Side-chain changes in a minibinder designed against an NlpC/P60 peptidase

The target was a putative phage cell wall peptidase of the NlpC/P60 family, from Alphaproteobacteria.

Target sequence: MRRGKRATAHVTARVQARVRALAEARRWIGTPYGHQASCLGAGCDCLGLIRGIWRTLYGQEAQTVPPYGPDVAGTPLAEALMAAVCAHFVEIDKDSPRPGDVLLFADRPGGTARHCAVLSQRDRIIHAYWRRSVVETALTPWWQRRLVAAFAFPDLPPAEPREEMTWPNLS

Starting binder sequence: MTIEDLIDDKLGRLMFGGGFLTSGKEIDNFIEKIKKDLKKDIDKVEDENEKKALKNLEKEIEELRKEVKELKKKQ

Predicted complex (target, then binder):
């Protein structure tokens, strides 16, 4: 039953990662805010949402997150957020993000990344912030001016490795 | 925009943006800008229950102003 590449086989690991990341982010909607938490339905902060999605997609924590101080803005990270995301995620053009991608925001235009969210639609994001829960909100001009970077979740592991270098009937 | 979008726009701006301000004057100016936008939204909303929710948000913003200022005084 040799079937050529079916039309449905065009789904790539990259597309699957985005679709699954967004589906997982939607499951987190309603999770109460909790500083440094990452527990579906019980508590998370902005980074905790991304960590929870990562664990679901890849089965393990991406890295240990060091303690960070609480504050009124509920900003869980300072310089470490950008470094951690760069180490594990695939950077993409921040002017062309797609649903399922992670957006990083600064506290002011041109500042350092202090917040993260998942793009859910061209004009909406899913994120957690202090005194709220995980919510889907409008990606307004206020947020757009503060967008400093965008990242995609890395490809899900391939269904099979392309390791068969050959098994021709070797001469 | 839905009523929830309007509420979250104001709260997200306040809770994320306001936390990085250092003086009471900066906090007051920032909050007054948010309140001006909220007043415009209240004037445009026709449903009375939604209008009431936005007016309740105005009260919540004033309570948050006090909390932000108290936290900054302890720094």
């Amino acid at each position: 039953m040799r079937r050529g590449k079916r039309a449905t086989a065009h789904v790539t690991a990259r597309v699957q990662a985005r679709v699954r990341a967004l589906a997982e982010a939607r499951r987190w909607i309603g999770t109460p805010y909790g500083h440094q938490a990452s527990c579906l339905g019980a508590g998370c902060d902005c980074l905790g949402l991304i960590r929870g999605i990562w664990r679901t997609l890849y089965g393990q924590e991406a890295q240990t997150v060091p303690p960070y101080g609480p504050d009124v803005a509920g900003t869980p990270l300072a310089e470490a957020l950008m470094a951690a995301v760069c180490a594990h995620f695939v950077e993409i053009d921040k002017d062309s993000p797609r649903p399922g991608d992670v957006l990083l925001f600064a506290d002011r235009p041109g500042g350092t990344a202090r917040h993260c969210a998942v793009l859910s639609q061209r004009d909406r994001i899913i994120h957690a912030y202090w005194r709220r829960s995980v919510v889907e909100t409008a990606l307004t001009p206020w947020w757009q001016r503060r967008l400093v970077a965008a990242f995609a979740f890395p490809d899900l592991p391939p269904a099979e490795p392309r390791e068969e270098m050959t098994w021709p009937n070797l001469s | 925009m839905t009523i929830e979008d309007l509420i979250d726009d104001k709260l997200g701006r306040l809770m994320f943006g306001g936390g990085f301000l250092t003086s009471g004057k900066e906090i007051d100016n920032f909050i007054e800008k948010i309140k001006k936008d909220l007043k415009k939204d209240i004037d445009k909303v026709e449903d009375e229950n939604e209008k009431k929710a936005l007016k309740n948000l105005e009260k919540e913003i004033e309570e948050l102003r006090k909390e932000v200022k108290e936290l900054k005084k302890k720094q």

All structures and effects below were computed, and none was confirmed by experiment.

The first mutant changed binder leucine 11 to phenylalanine and leucine 64 to glutamine. Leu11, in helix 1, had rested against target Tyr129, while Leu64, in helix 3, had grazed target Arg131. In the model, the pair appeared to weaken binding relative to the starting design, which remained the baseline. No reliable pose emerged, and neither change could be blamed individually.

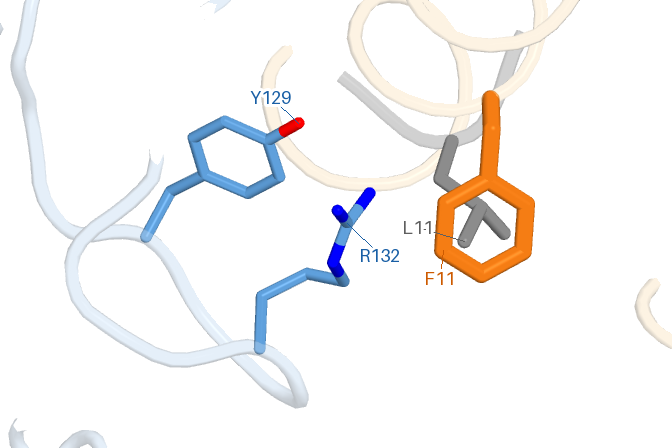
Leucine 11 to phenylalanine near target Tyr129 and Arg132, with the old side chain gray, the new one orange and target residues blue. Each close-up shows one of several predicted models, with close polar atoms joined by dashes; the text follows the consensus of the predictions, so the two can differ.

Binder aspartate 5 to serine was combined with glutamate 67 to glutamine. The original residues had formed salt bridges with target Arg124 and Arg131, respectively. Predicted affinity was lower than the baseline's. The binder's placement became uncertain, plausibly because neutral side chains could not replace the two charge pairs.

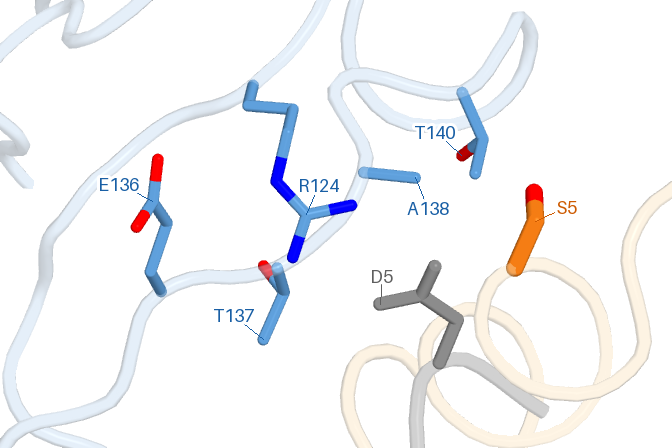
Aspartate 5 to serine, with target Arg124, Thr137 and Thr140.

Arginine 13 to valine replaced a helix 1 side chain that lay against target Trp142. This mutant was expected to fall behind the baseline. It had no dependable pose; short, nonpolar valine may have been a poor partner for the indole ring.

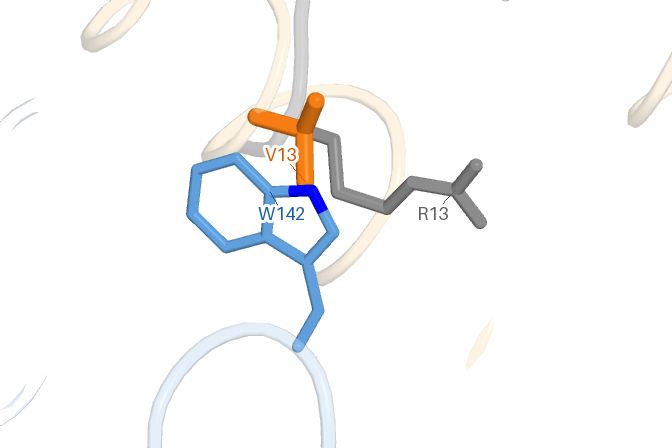
Arginine 13 to valine, with target Trp142.

The next mutant paired leucine 11 to glutamate, at the contact with target Tyr129, with isoleucine 61 to valine, at a helix 3 position lacking steady target contact. Computationally, it bound less favorably than the baseline. The complex was poorly defined. A charge at a nonpolar contact or looser packing within the binder could have been responsible.

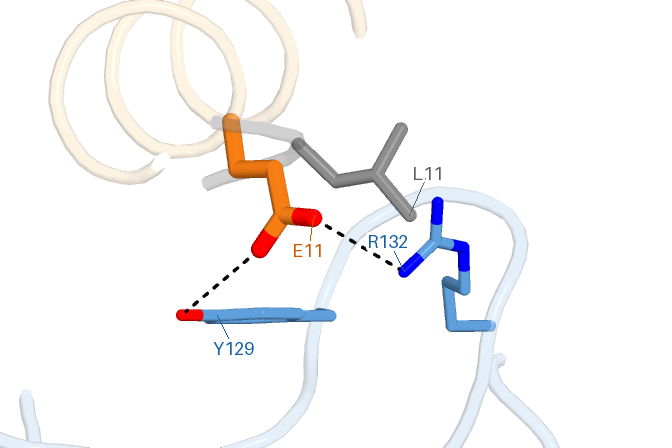
Leucine 11 to glutamate, with target Tyr129 and Arg132.

Aspartate 9 to glutamate lengthened a helix 1 residue that only brushed target Thr140. The prediction was that binding would be compromised. No trustworthy pose was obtained. Since the charge was conserved, side-chain length probably mattered here.

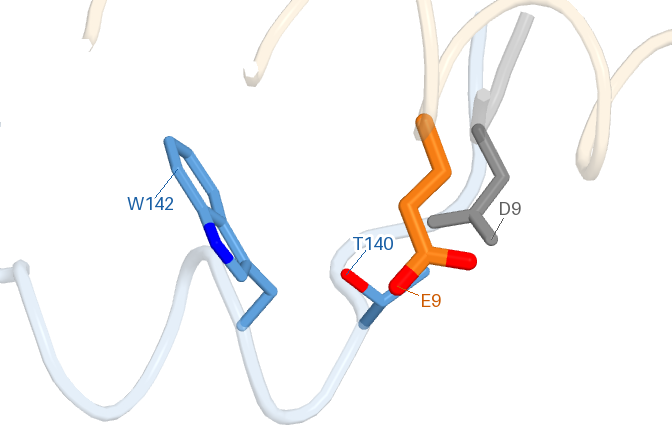
Aspartate 9 to glutamate, with target Thr140 and Trp142.

Arginine 13 to leucine returned to the contact with target Trp142. The modelled binder appeared worse at binding than the baseline. Its position was again unsettled, suggesting that a nonpolar side chain, even one larger than valine, was insufficient.

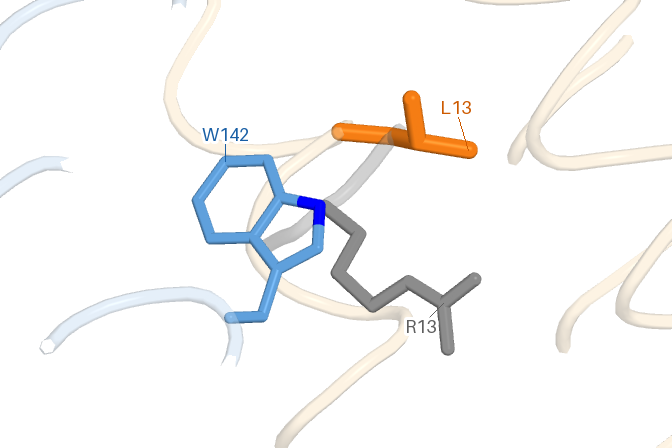
Arginine 13 to leucine, with target Trp142.

Aspartate 8 to valine was tested with aspartate 9 to glutamine. Asp8 had hydrogen-bonded to target Tyr129, formed a salt bridge with Arg132 and touched Thr137; Asp9 had sat near target Thr140. Computed affinity fell below the baseline's. No credible pose remained. Valine could make neither polar interaction, but the lengthening at position 9 may also have contributed.

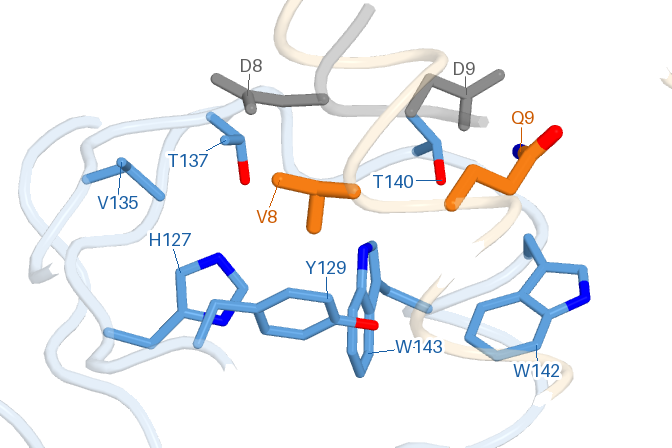
Aspartate 8 to valine and aspartate 9 to glutamine, with target Tyr129, Thr137 and Thr140.

Glycine 17 to isoleucine added a side chain where helix 1 had made only glancing contact with target Trp142. The mutant was predicted to come out ahead and became the baseline. Ile17 packed against target Asp107 and Trp142, probably filling space that glycine had left empty.

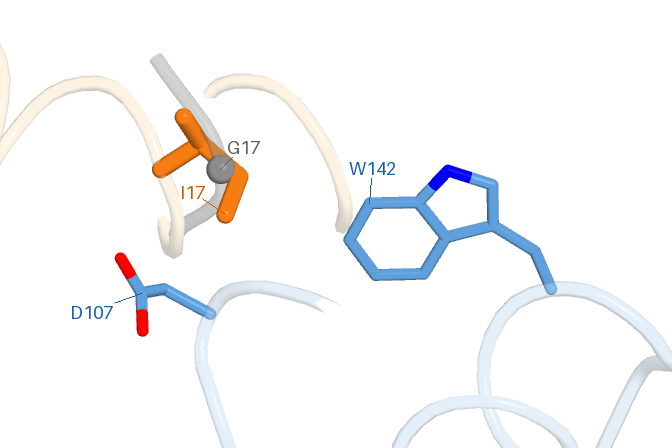
Glycine 17 to isoleucine, with target Asp107 and Trp142.

On this background, arginine 13 to valine was combined with valine 68 to alanine. Arg13 had contacted target Trp142, and Val68, in helix 3, had skimmed target Trp130. In the computation, the mutant bound much less favorably than the baseline. It could not be placed reliably, consistent with the earlier valine 13 result, although the share due to Ala68 was unknown.

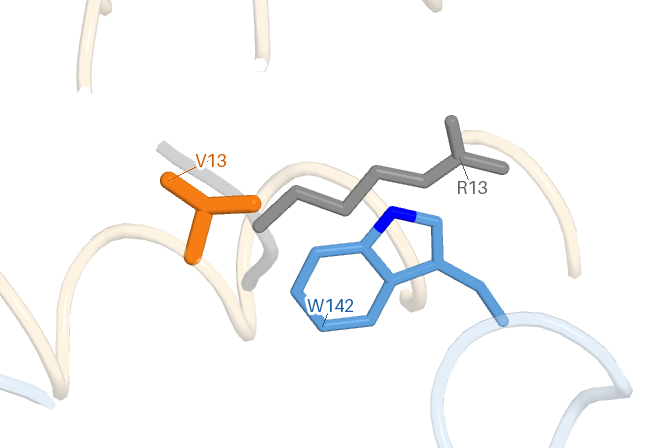
Arginine 13 to valine, with target Trp142.

Isoleucine 17 to tyrosine was paired with glutamine 75 to asparagine. Ile17 had lain against target Asp107 and Trp142, while the binder's terminal Gln75 had grazed target Pro70 and Asp71. Binding was predicted to be severely impaired. No clear pose was found. Tyrosine may have been too bulky for the space, though its effect was not isolated.

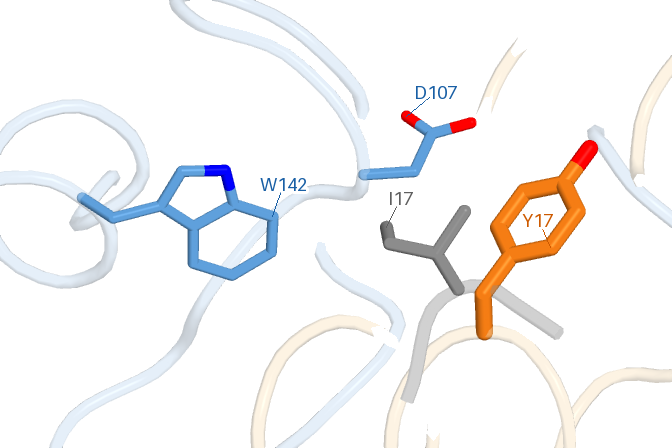
Isoleucine 17 to tyrosine, with target Asp107 and Trp142.

Another mutant carried aspartate 9 to glutamine and phenylalanine 16 to isoleucine. In the current baseline, Asp9 hydrogen-bonded to target Thr140, and Phe16, in helix 1, nestled among target Ala106, Asp107, Arg114, His115, Trp142 and Trp143. The model indicated far weaker binding. The pose was indeterminate; loss of the flat ring, a disrupted hydrogen bond or both could have accounted for this.

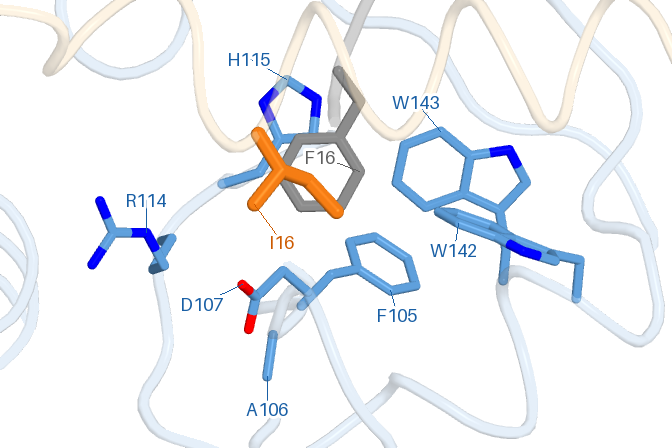
Phenylalanine 16 to isoleucine, with target Asp107, His115, Trp142 and Trp143.

Leucine 11 to isoleucine accompanied phenylalanine 16 to tyrosine. Leu11 by then only brushed target Arg132, whereas Phe16 occupied the pocket beside target His115 and Trp143. Predicted affinity was far below the baseline's. No convincing complex formed. The pocket may have lacked room for a hydroxyl, or beta-branched Ile11 may have disturbed the helix.

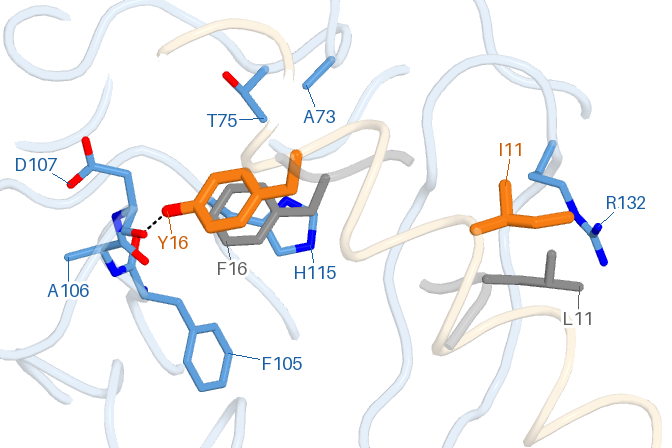
Phenylalanine 16 to tyrosine and leucine 11 to isoleucine, with target Ala106, Asp107, His115 and Arg132.

Glycine 12 to alanine and glycine 18 to leucine both altered helix 1. Gly12 had lightly touched target Tyr129 and Trp143, and Gly18 had no consistent target contact. The mutant was expected to outperform the baseline and replaced it. Ala12 settled against Tyr129, Leu18 gained no steady contact, and binder Asp5 lost its contact with target Ala138. The added methyl group may have improved the fit, and either glycine replacement could have stabilized the helix.

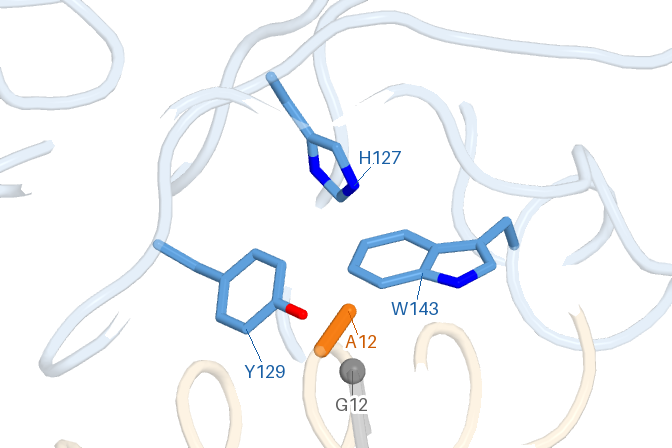
Glycine 12 to alanine, with target His127, Tyr129 and Trp143.

Arginine 13 to glutamine was then combined with glycine 19 to glutamate. Arg13 had leaned on target Trp142, and Gly19, also in helix 1, had scarcely reached target Asp71. Computationally, this mutant bound more favorably, and it became the baseline. Gln13 hydrogen-bonded to Trp142 and packed against both it and Trp143, while Glu19 met target Trp130. Binder Asp8 lost contact with target Thr137, as did binder Phe20 with target Asp107. Position 13 seemed to suit a side chain with a polar end, which valine and leucine lacked, but the gain could not be divided between the two changes.

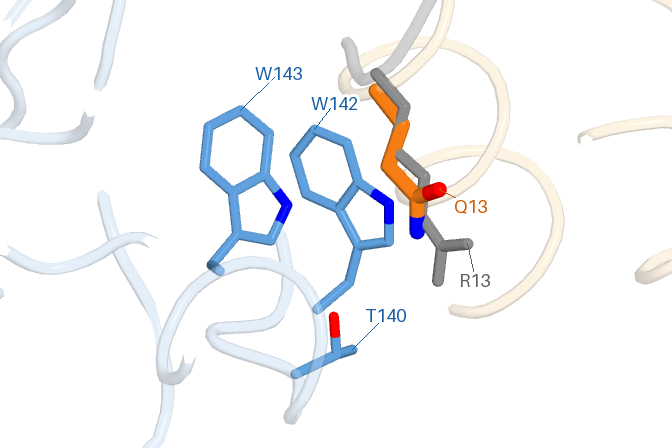
Arginine 13 to glutamine, with target Thr140, Trp142 and Trp143.

Aspartate 9 to glutamate was revisited alongside glutamate 67 to isoleucine. Asp9 now hydrogen-bonded to target Thr140 and Trp143, and Glu67 retained its salt bridge with target Arg131. Binding was predicted to suffer greatly relative to the baseline. No well-defined pose survived. The longer acid probably misaligned the hydrogen bonds, and isoleucine could not pair with arginine.

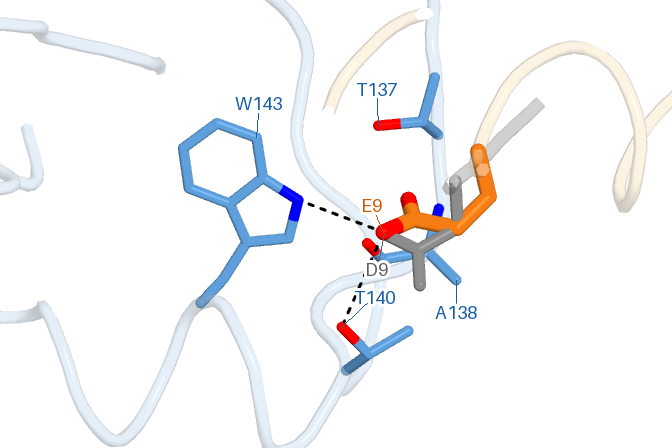
Aspartate 9 to glutamate, with target Thr137, Thr140 and Trp143.

Phenylalanine 16 to methionine altered the binder residue enclosed by target Ala106, Asp107, Arg114, His115, Trp142 and Trp143. In the model, this left the binder worse at binding than the baseline. Met16 kept contact with Asp107, His115 and both tryptophans but lost Ala106 and Arg114, suggesting that a flexible chain filled the pocket less completely than a phenyl ring.

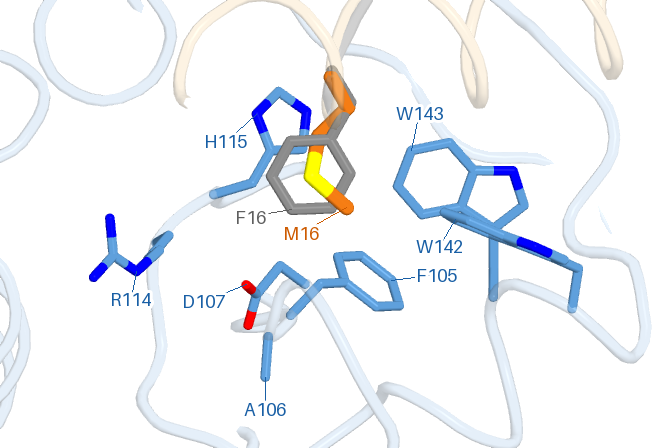
Phenylalanine 16 to methionine, with target Ala106, Arg114, His115, Trp142 and Trp143.

The best design therefore carried glycine 12 to alanine, arginine 13 to glutamine, glycine 17 to isoleucine, glycine 18 to leucine and glycine 19 to glutamate. It was predicted to bind far better than the starting design, with a confidently modelled interface.

Final binder sequence: MTIEDLIDDKLAQLMFILEFLTSGKEIDNFIEKIKKDLKKDIDKVEDENEKKALKNLEKEIEELRKEVKELKKKQ

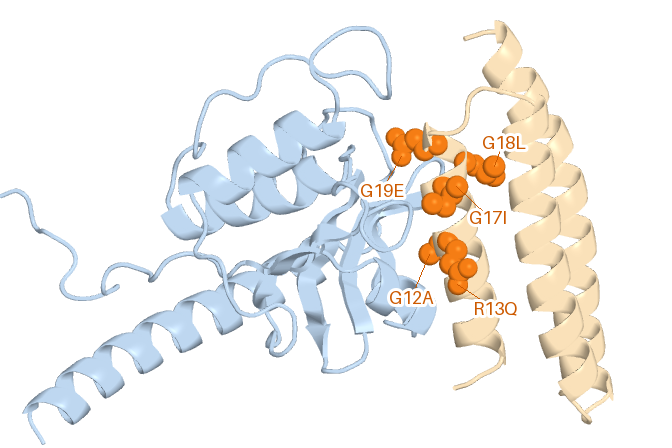
The final complex, with the target pale blue, the binder pale orange and the side chains that differ from the start as orange spheres.

Overall, the predictions favored an interface carried by binder helix 1 and centered on an unmodified phenylalanine at position 16, in the pocket beside target His115, Trp142 and Trp143. Around it, they favored isoleucine at 17 against target Asp107 and Trp142, and a short acid at 9 for target Thr140 and Trp143. Alanine at 12 against target Tyr129, polar glutamine at 13 against Trp142, leucine at 18 and glutamate at 19 against Trp130 were also favored, though only tested in pairs. Binder Met15, Phe20 and Leu71 supplied further packing but were never varied. The acids at 5 and 67, paired with target Arg124 and Arg131, appeared worth keeping.

The predictions argued against valine or leucine at 13, a longer side chain at 9 and replacement of Phe16. With less certainty, because other changes accompanied them, they also disfavored tyrosine at 17, replacement of Asp8 or Leu11, and removal of the acids at 5 and 67.